Scientist: A proline sits in a loop just past a strand of our target, the viral histone-like protein. How does this 65-residue minibinder meet it?

The target sequence is: MGKTELFAHFVEHMSNYDVTLKRGDVRVFFEELQRLCEEQLQDSGEFTLPGIAKLVLQNREARMGRNPATGEAIEIPAKQVVKARIAKQLKDAVLTDA

The starting binder is: MTLKELLEKTKRELEENPDSSLHRQKYGMARLAYRFGEGKSEKAQQIIAEMAIRFLDQLERRMNQ

Co-folded model of the target and the binder:
Amino acid sequence: MGKTELFAHFVEHMSNYDVTLKRGDVRVFFEELQRLCEEQLQDSGEFTLPGIAKLVLQNREARMGRNPATGEAIEIPAKQVVKARIAKQLKDAVLTDA
Amino acid sequence: MTLKELLEKTKRELEENPDSSLHRQKYGMARLAYRFGEGKSEKAQQIIAEMAIRFLDQLERRMNQ
């Protein structure tokens, strides 16, 4: 599902609840949601979408690895990454127990 | 509760807890909901408010764990 299809989906869905939206309304909503997420990660290091995922900033420390072709040690530099931790509720709803 | 009332409530909570990531996110979401409801009918604004309140309740439960 791409952006155009996602926006059309919400326009149709909300009309079922008598809420009339334009595709531009949905676009702005997701743009503002992204901005909020960026601010929260910058200010707090985390952003939670209940029932879906928690986004967190993580610091990965520099470490030593090995070149698998030569066996030589190589340095993997420190960096900051963004991770998504999938909510247990979502996993429980969509995964089958093996 | 209206979108405006929700916005003011979450703002007041953040002022009382200025270093709280939970209250920062609650206020941010209330602002997003308020802007989404601007220019919409009163019925639409009330539906948006109810959805926002449910979202904030879930958010608080998850972030307080």

Colleague: The binder's third helix gathers several side chains around that proline, Pro50, while its second helix lies against the neighboring strand and a target helix. Every structure and outcome here reflects how a prediction model sees the interface, with nothing measured in a lab.

Scientist: What does F36W do in the binder's second helix?

Colleague: That mutant is predicted to bind more weakly. Phe36 rests against the target's Leu21, Asp25 and Phe29, and with tryptophan the binder cannot be placed reliably. The larger ring may not fit.

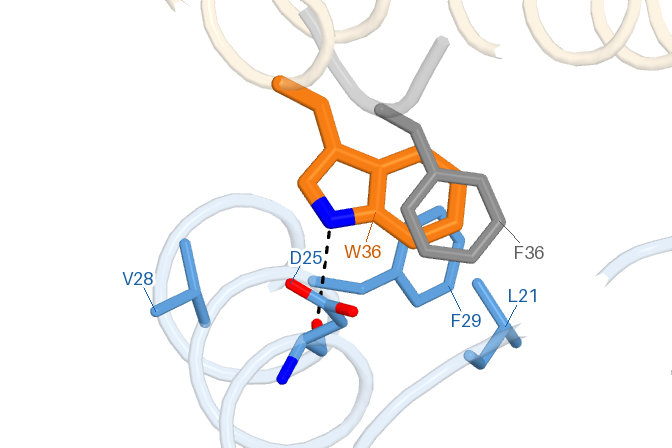
F36W beside target Leu21, Asp25 and Phe29, with the old side chain gray, the new one orange and target residues blue. In every panel, a dashed line is a polar contact in that particular model; the text follows the consensus of the predictions, so the two can differ.

Scientist: And R62F, late in the third helix?

Colleague: It is predicted to be tolerated, without gain. Arg62 touches target Pro50 and hydrogen-bonds to Gln89, whereas phenylalanine lies against target Thr48 and Ala87. That looks like an even trade, and arginine stays.

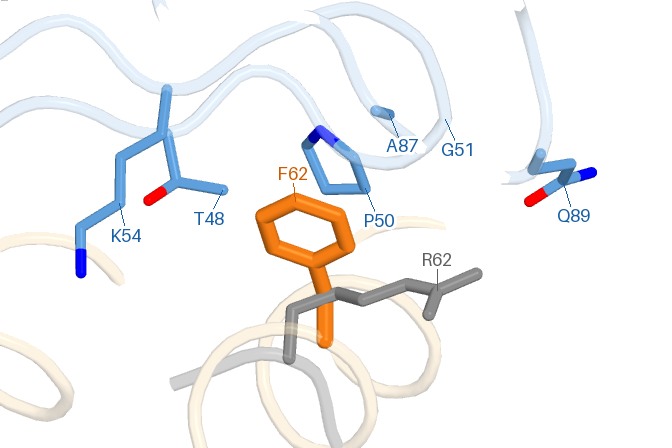
R62F among target Thr48, Pro50, Ala87 and Gln89.

Scientist: What about K43R, early in that helix?

Colleague: Predicted binding is about unchanged. Both side chains are positive and form a salt bridge with target Asp18, so the start remains the running best.

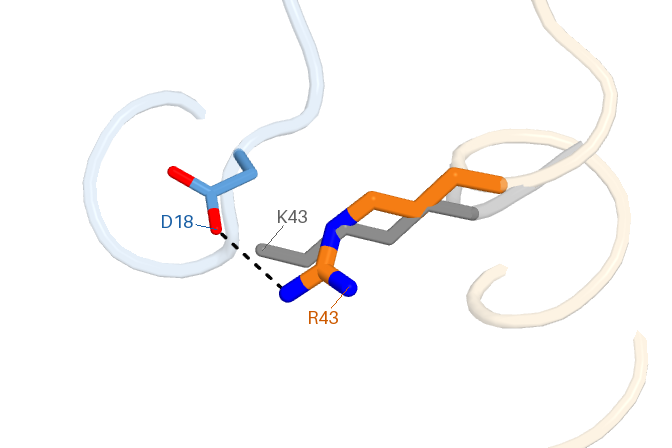
K43R next to target Asp18.

Scientist: How does Q25L fare in the second helix?

Colleague: It is predicted to be very damaging. Gln25 fits against target Gln40, Phe47 and Thr48 and hydrogen-bonds to the Thr48 backbone. Leucine's side chain cannot make that bond, which may be why no dependable complex emerges.

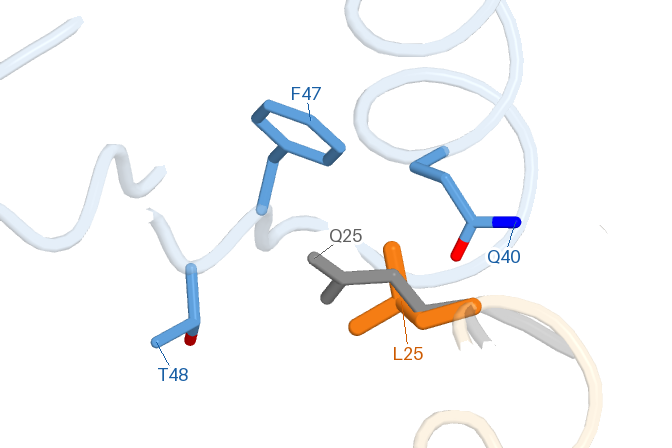
Q25L laid onto the earlier design's pose, with target Gln40, Phe47 and Thr48.

Scientist: What happens with L59W, in the third helix?

Colleague: The calculation disfavors it. Leu59 sits against target Thr48 and Pro50, and tryptophan leaves the binder's placement uncertain. A bulky aromatic may suit that surface less well than leucine.

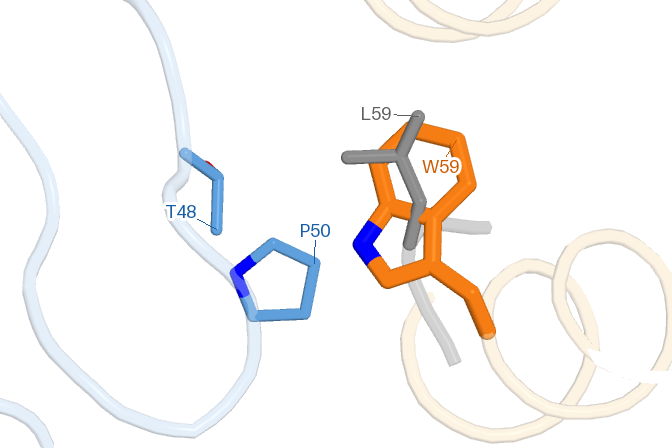
L59W near target Thr48 and Pro50.

Scientist: And K40I, in the loop between those helices?

Colleague: This mutant is predicted to bind much more weakly. Lys40 forms a salt bridge with target Asp25, which uncharged isoleucine cannot do. The mutant has no trustworthy pose, so the importance of that charge pair is an inference.

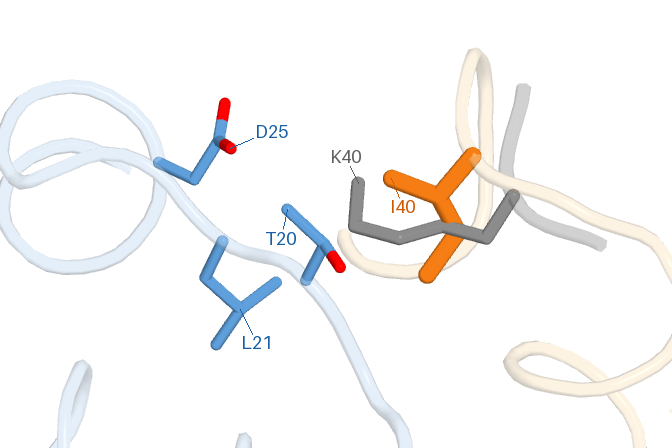
K40I with target Thr20, Leu21 and Asp25.

Scientist: What does R24L+Q25F+R31L do to the second helix?

Colleague: The combination is strongly disfavored by the calculation, which finds no convincing way to seat it. In the running best, Arg24 hydrogen-bonds to target Gln40 and Ser44, Gln25 bonds to the target strand, and Arg31 grazes target Leu36 and Glu39. All three become hydrophobic together, so the blame cannot be divided.

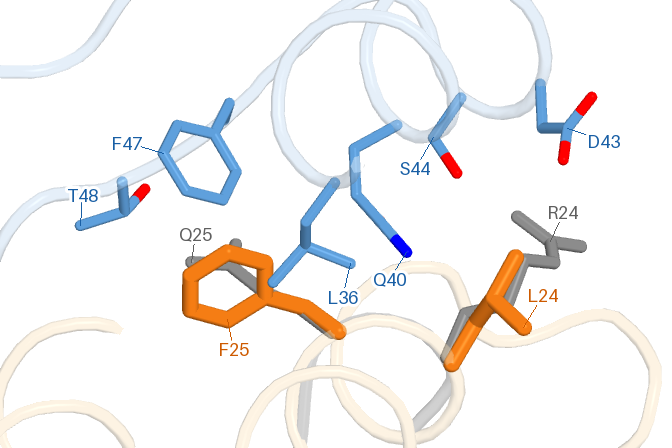
R24L+Q25F laid onto the earlier design's pose, with target Gln40, Ser44, Phe47 and Thr48.

Scientist: How about G28M, in the same helix?

Colleague: Much weaker binding is predicted. Gly28 only brushes target Leu36, and with methionine the binding mode is unresolved. Having no side chain probably lets this part of the helix approach the target closely.

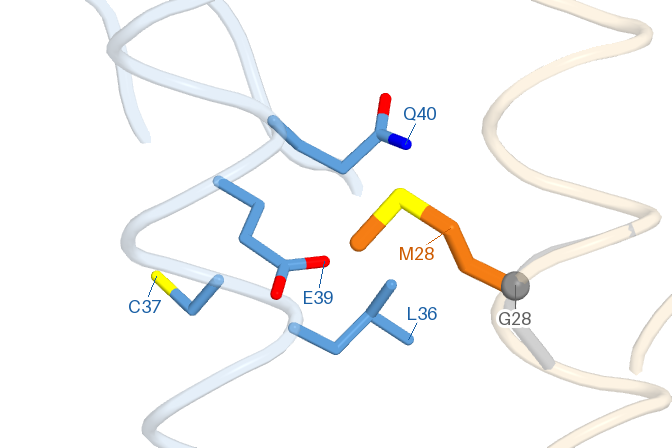
G28M laid onto the earlier design's pose, near target Leu36, Cys37, Glu39 and Gln40.

Scientist: Back at binder position 36, what does F36L do?

Colleague: It is predicted to bind more tightly and becomes the running best. Leucine keeps phenylalanine's contacts with target Leu21, Asp25 and Phe29, while binder Ile48 now reaches target Val19. Given the tryptophan result, a smaller hydrophobic side chain may let the surfaces settle closer.

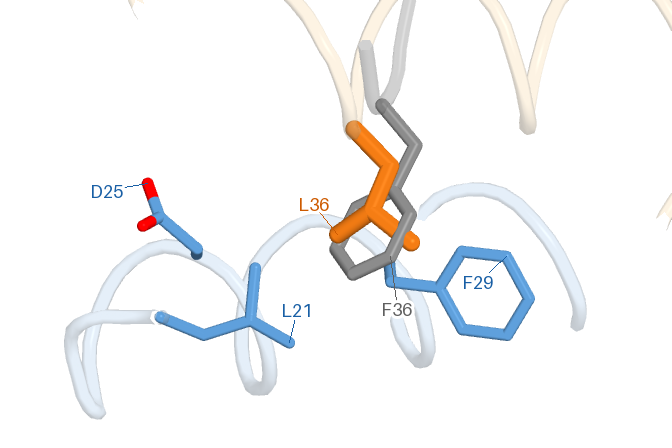
F36L beside target Leu21, Asp25 and Phe29.

Scientist: With that leucine in place, what about M51K in the third helix?

Colleague: It is predicted to be severely damaging. Met51 nestles against target Met14 and Tyr17, and the lysine mutant has no reliable placement. Burying a charge on that largely nonpolar patch is the likely cost.

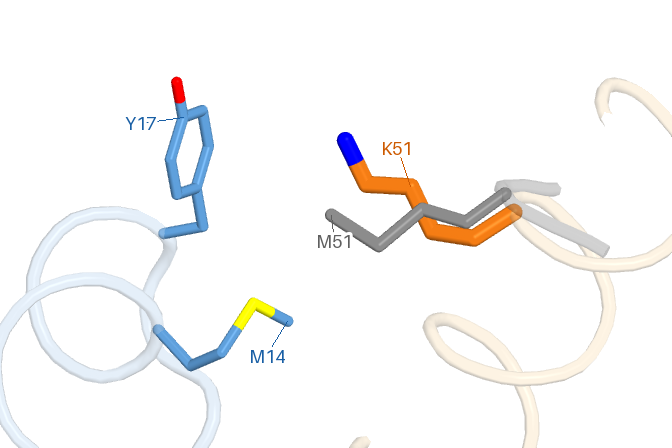
M51K near target Met14 and Tyr17.

Scientist: And L59Y?

Colleague: The prediction is for weaker binding. Tyrosine touches target Thr48 and Pro50 as leucine does, but binder Met29 loses contact with target Leu36. Both aromatics tried here are disfavored, perhaps because their bulk shifts the binder.

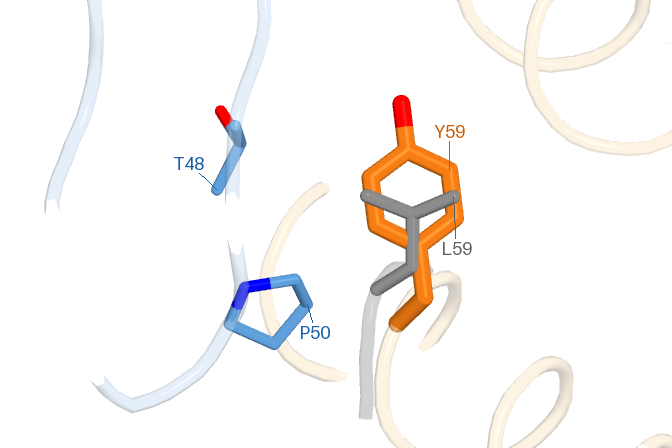
L59Y with target Thr48 and Pro50.

Scientist: What comes of Q25S?

Colleague: The calculation strongly disfavors it. Glutamine contacts target Gln40 and Phe47 and bonds to the Thr48 backbone, while serine yields no credible complex. Serine is polar too, but probably too short to reach the strand.

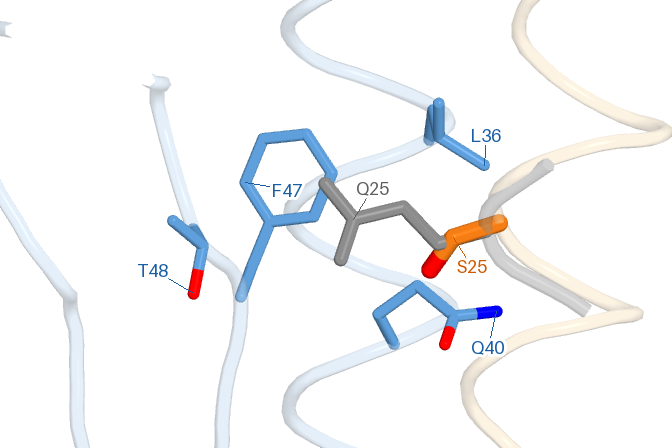
Q25S among target Leu36, Gln40, Phe47 and Thr48.

Scientist: What about the charge reversal R62E?

Colleague: It is predicted to be advantageous and joins F36L in the running best. Arginine's hydrogen bond to target Gln89 gives way to glutamate lying against target Pro50 and bonding to the Gly51 backbone. A carboxylate is a good partner for a backbone NH, which may explain a gain that phenylalanine does not bring.

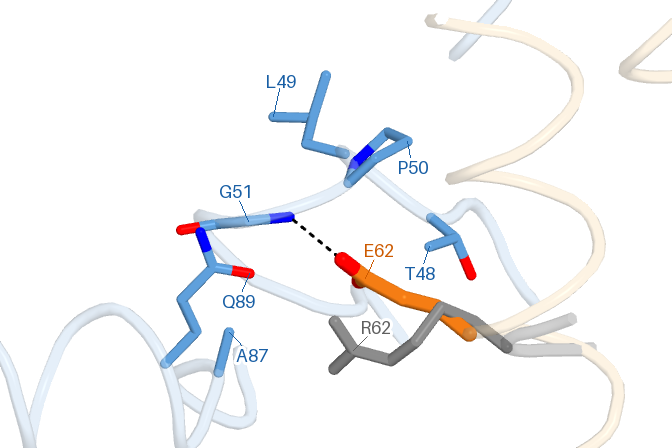
R62E near target Pro50, Gly51 and Gln89.

Scientist: How does Q25N compare with that design?

Colleague: It is predicted to bind about equally well. Asparagine gives up target Gln40 but keeps Phe47 and the Thr48 backbone bond. Binder Met29 moves from target Leu36 to Pro50, and binder Arg31 gains a salt bridge with target Glu39. An amide that reaches the strand seems to be what matters. The running best keeps glutamine.

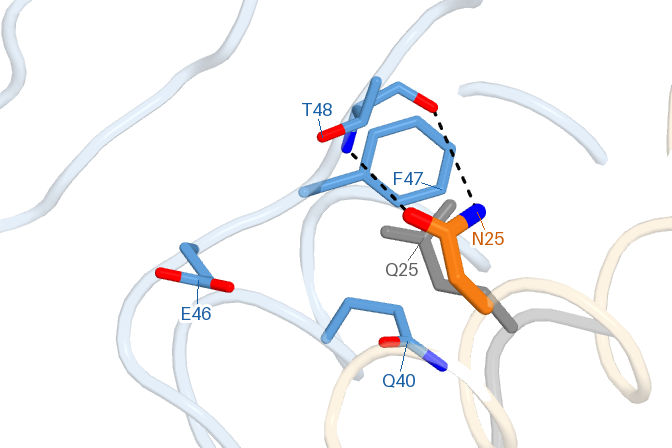
Q25N beside target Gln40, Phe47 and Thr48.

Scientist: What does K11R+M29Y+I53K do, with a mutation in each helix?

Colleague: The calculation favors it, and all three carry forward. Where Met29 touches target Leu36, Tyr29 spans target Leu33, Leu36 and Phe47 and hydrogen-bonds to the Thr48 backbone. Binder positions 11 and 53 make no lasting target contact before or after. Tyrosine's ring and hydroxyl plausibly suit a nonpolar patch beside a strand, but no mutant isolates its contribution.

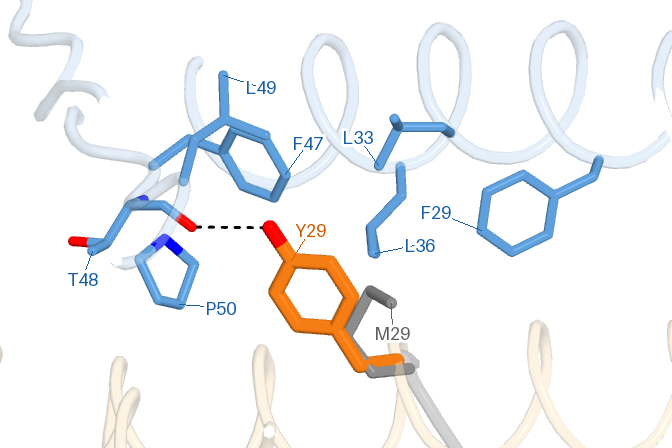
M29Y among target Leu33, Leu36, Phe47 and Thr48.

Scientist: And R24D, in the second helix?

Colleague: It is predicted to be tolerated, though it is not kept. Arginine's hydrogen bond to target Ser44 disappears, and aspartate only skims target Gln40. That bond appears dispensable in this design.

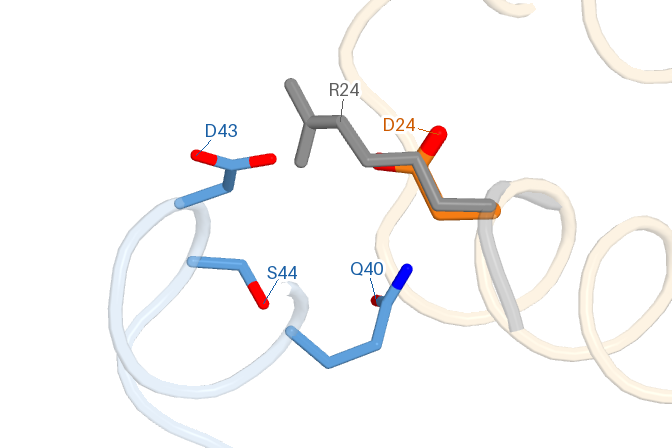
R24D near target Gln40, Asp43 and Ser44.

Scientist: What happens with Q25T+L36M+Q58I?

Colleague: That mutant is predicted to bind more weakly. Thr25 hydrogen-bonds to target Gln40 but lacks glutamine's hold on Phe47 and the Thr48 backbone. Met36 retains target Leu21 and Phe29, while Ile58 has less contact with target Pro50 than Gln58 does. Elsewhere, binder Arg31 pairs with target Glu39, and binder Ser21 no longer rests against target Glu46. Losing the strand bond fits the other results at position 25, though the effects cannot be separated.

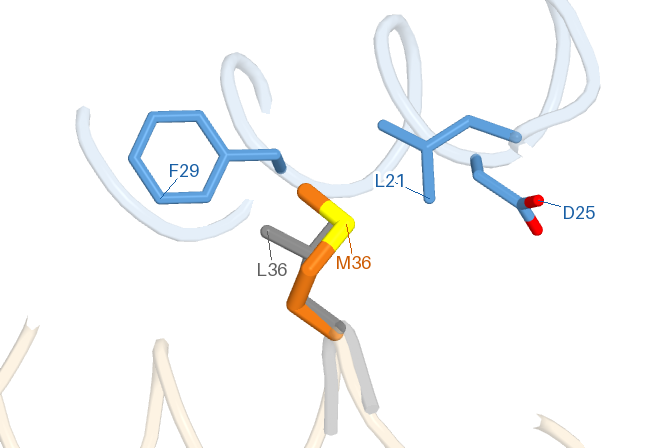
L36M beside target Leu21, Asp25 and Phe29.

Scientist: How does K43R fare on the current running best?

Colleague: The calculation sees little difference. Lys43 now hardly meets target Asp18, and arginine restores the contact and salt bridge. The contacts alone don't explain the lack of gain, although exposed charge pairs often add little. Lysine stays.

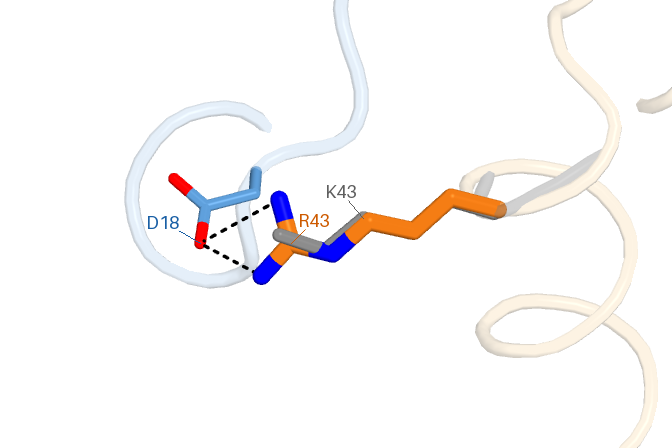
K43R with target Asp18.

Scientist: Which design comes out best overall?

Colleague: The one carrying K11R+M29Y+F36L+I53K+R62E. It is predicted to bind far more tightly than the start, with a confidently modelled interface.

Its sequence is: MTLKELLEKTRRELEENPDSSLHRQKYGYARLAYRLGEGKSEKAQQIIAEMAKRFLDQLEREMNQ

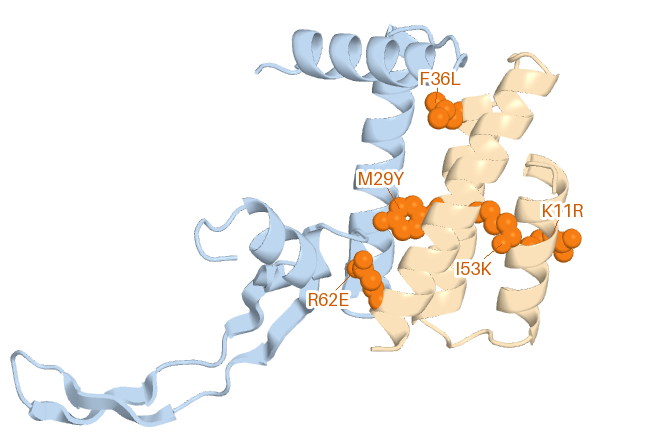
The whole final complex, with the target pale blue, the binder pale orange and side chains that differ from the start as orange spheres.

Scientist: So what does this target want from a binder?

Colleague: The predictions favor hydrogen bonds to its backbone on either side of Pro50. Binder position 25 does best with an amide, glutamine or asparagine, reaching target Thr48, and position 62 with glutamate reaching target Gly51. Binder Tyr29 also bonds to the strand while covering nonpolar residues, though its support comes from a combined mutant.

They also favor hydrophobic side chains of moderate size: binder Leu36 against target Leu21 and Phe29, Met51 against target Met14, and Leu59 against target Thr48 and Pro50. At the edge, binder Lys40 is worth keeping opposite target Asp25, whereas position 24 tolerates aspartate and position 43 takes lysine or arginine. The binder's Leu32, Ile47 and Phe55 add nonpolar contact and its Arg35 pairs with target Glu32, but none of these is varied.

The predictions argue against tryptophan at binder position 36, large aromatics at 59, a charge like lysine's at 51, a long side chain in place of Gly28, and anything at 25 that cannot bond to the target's strand.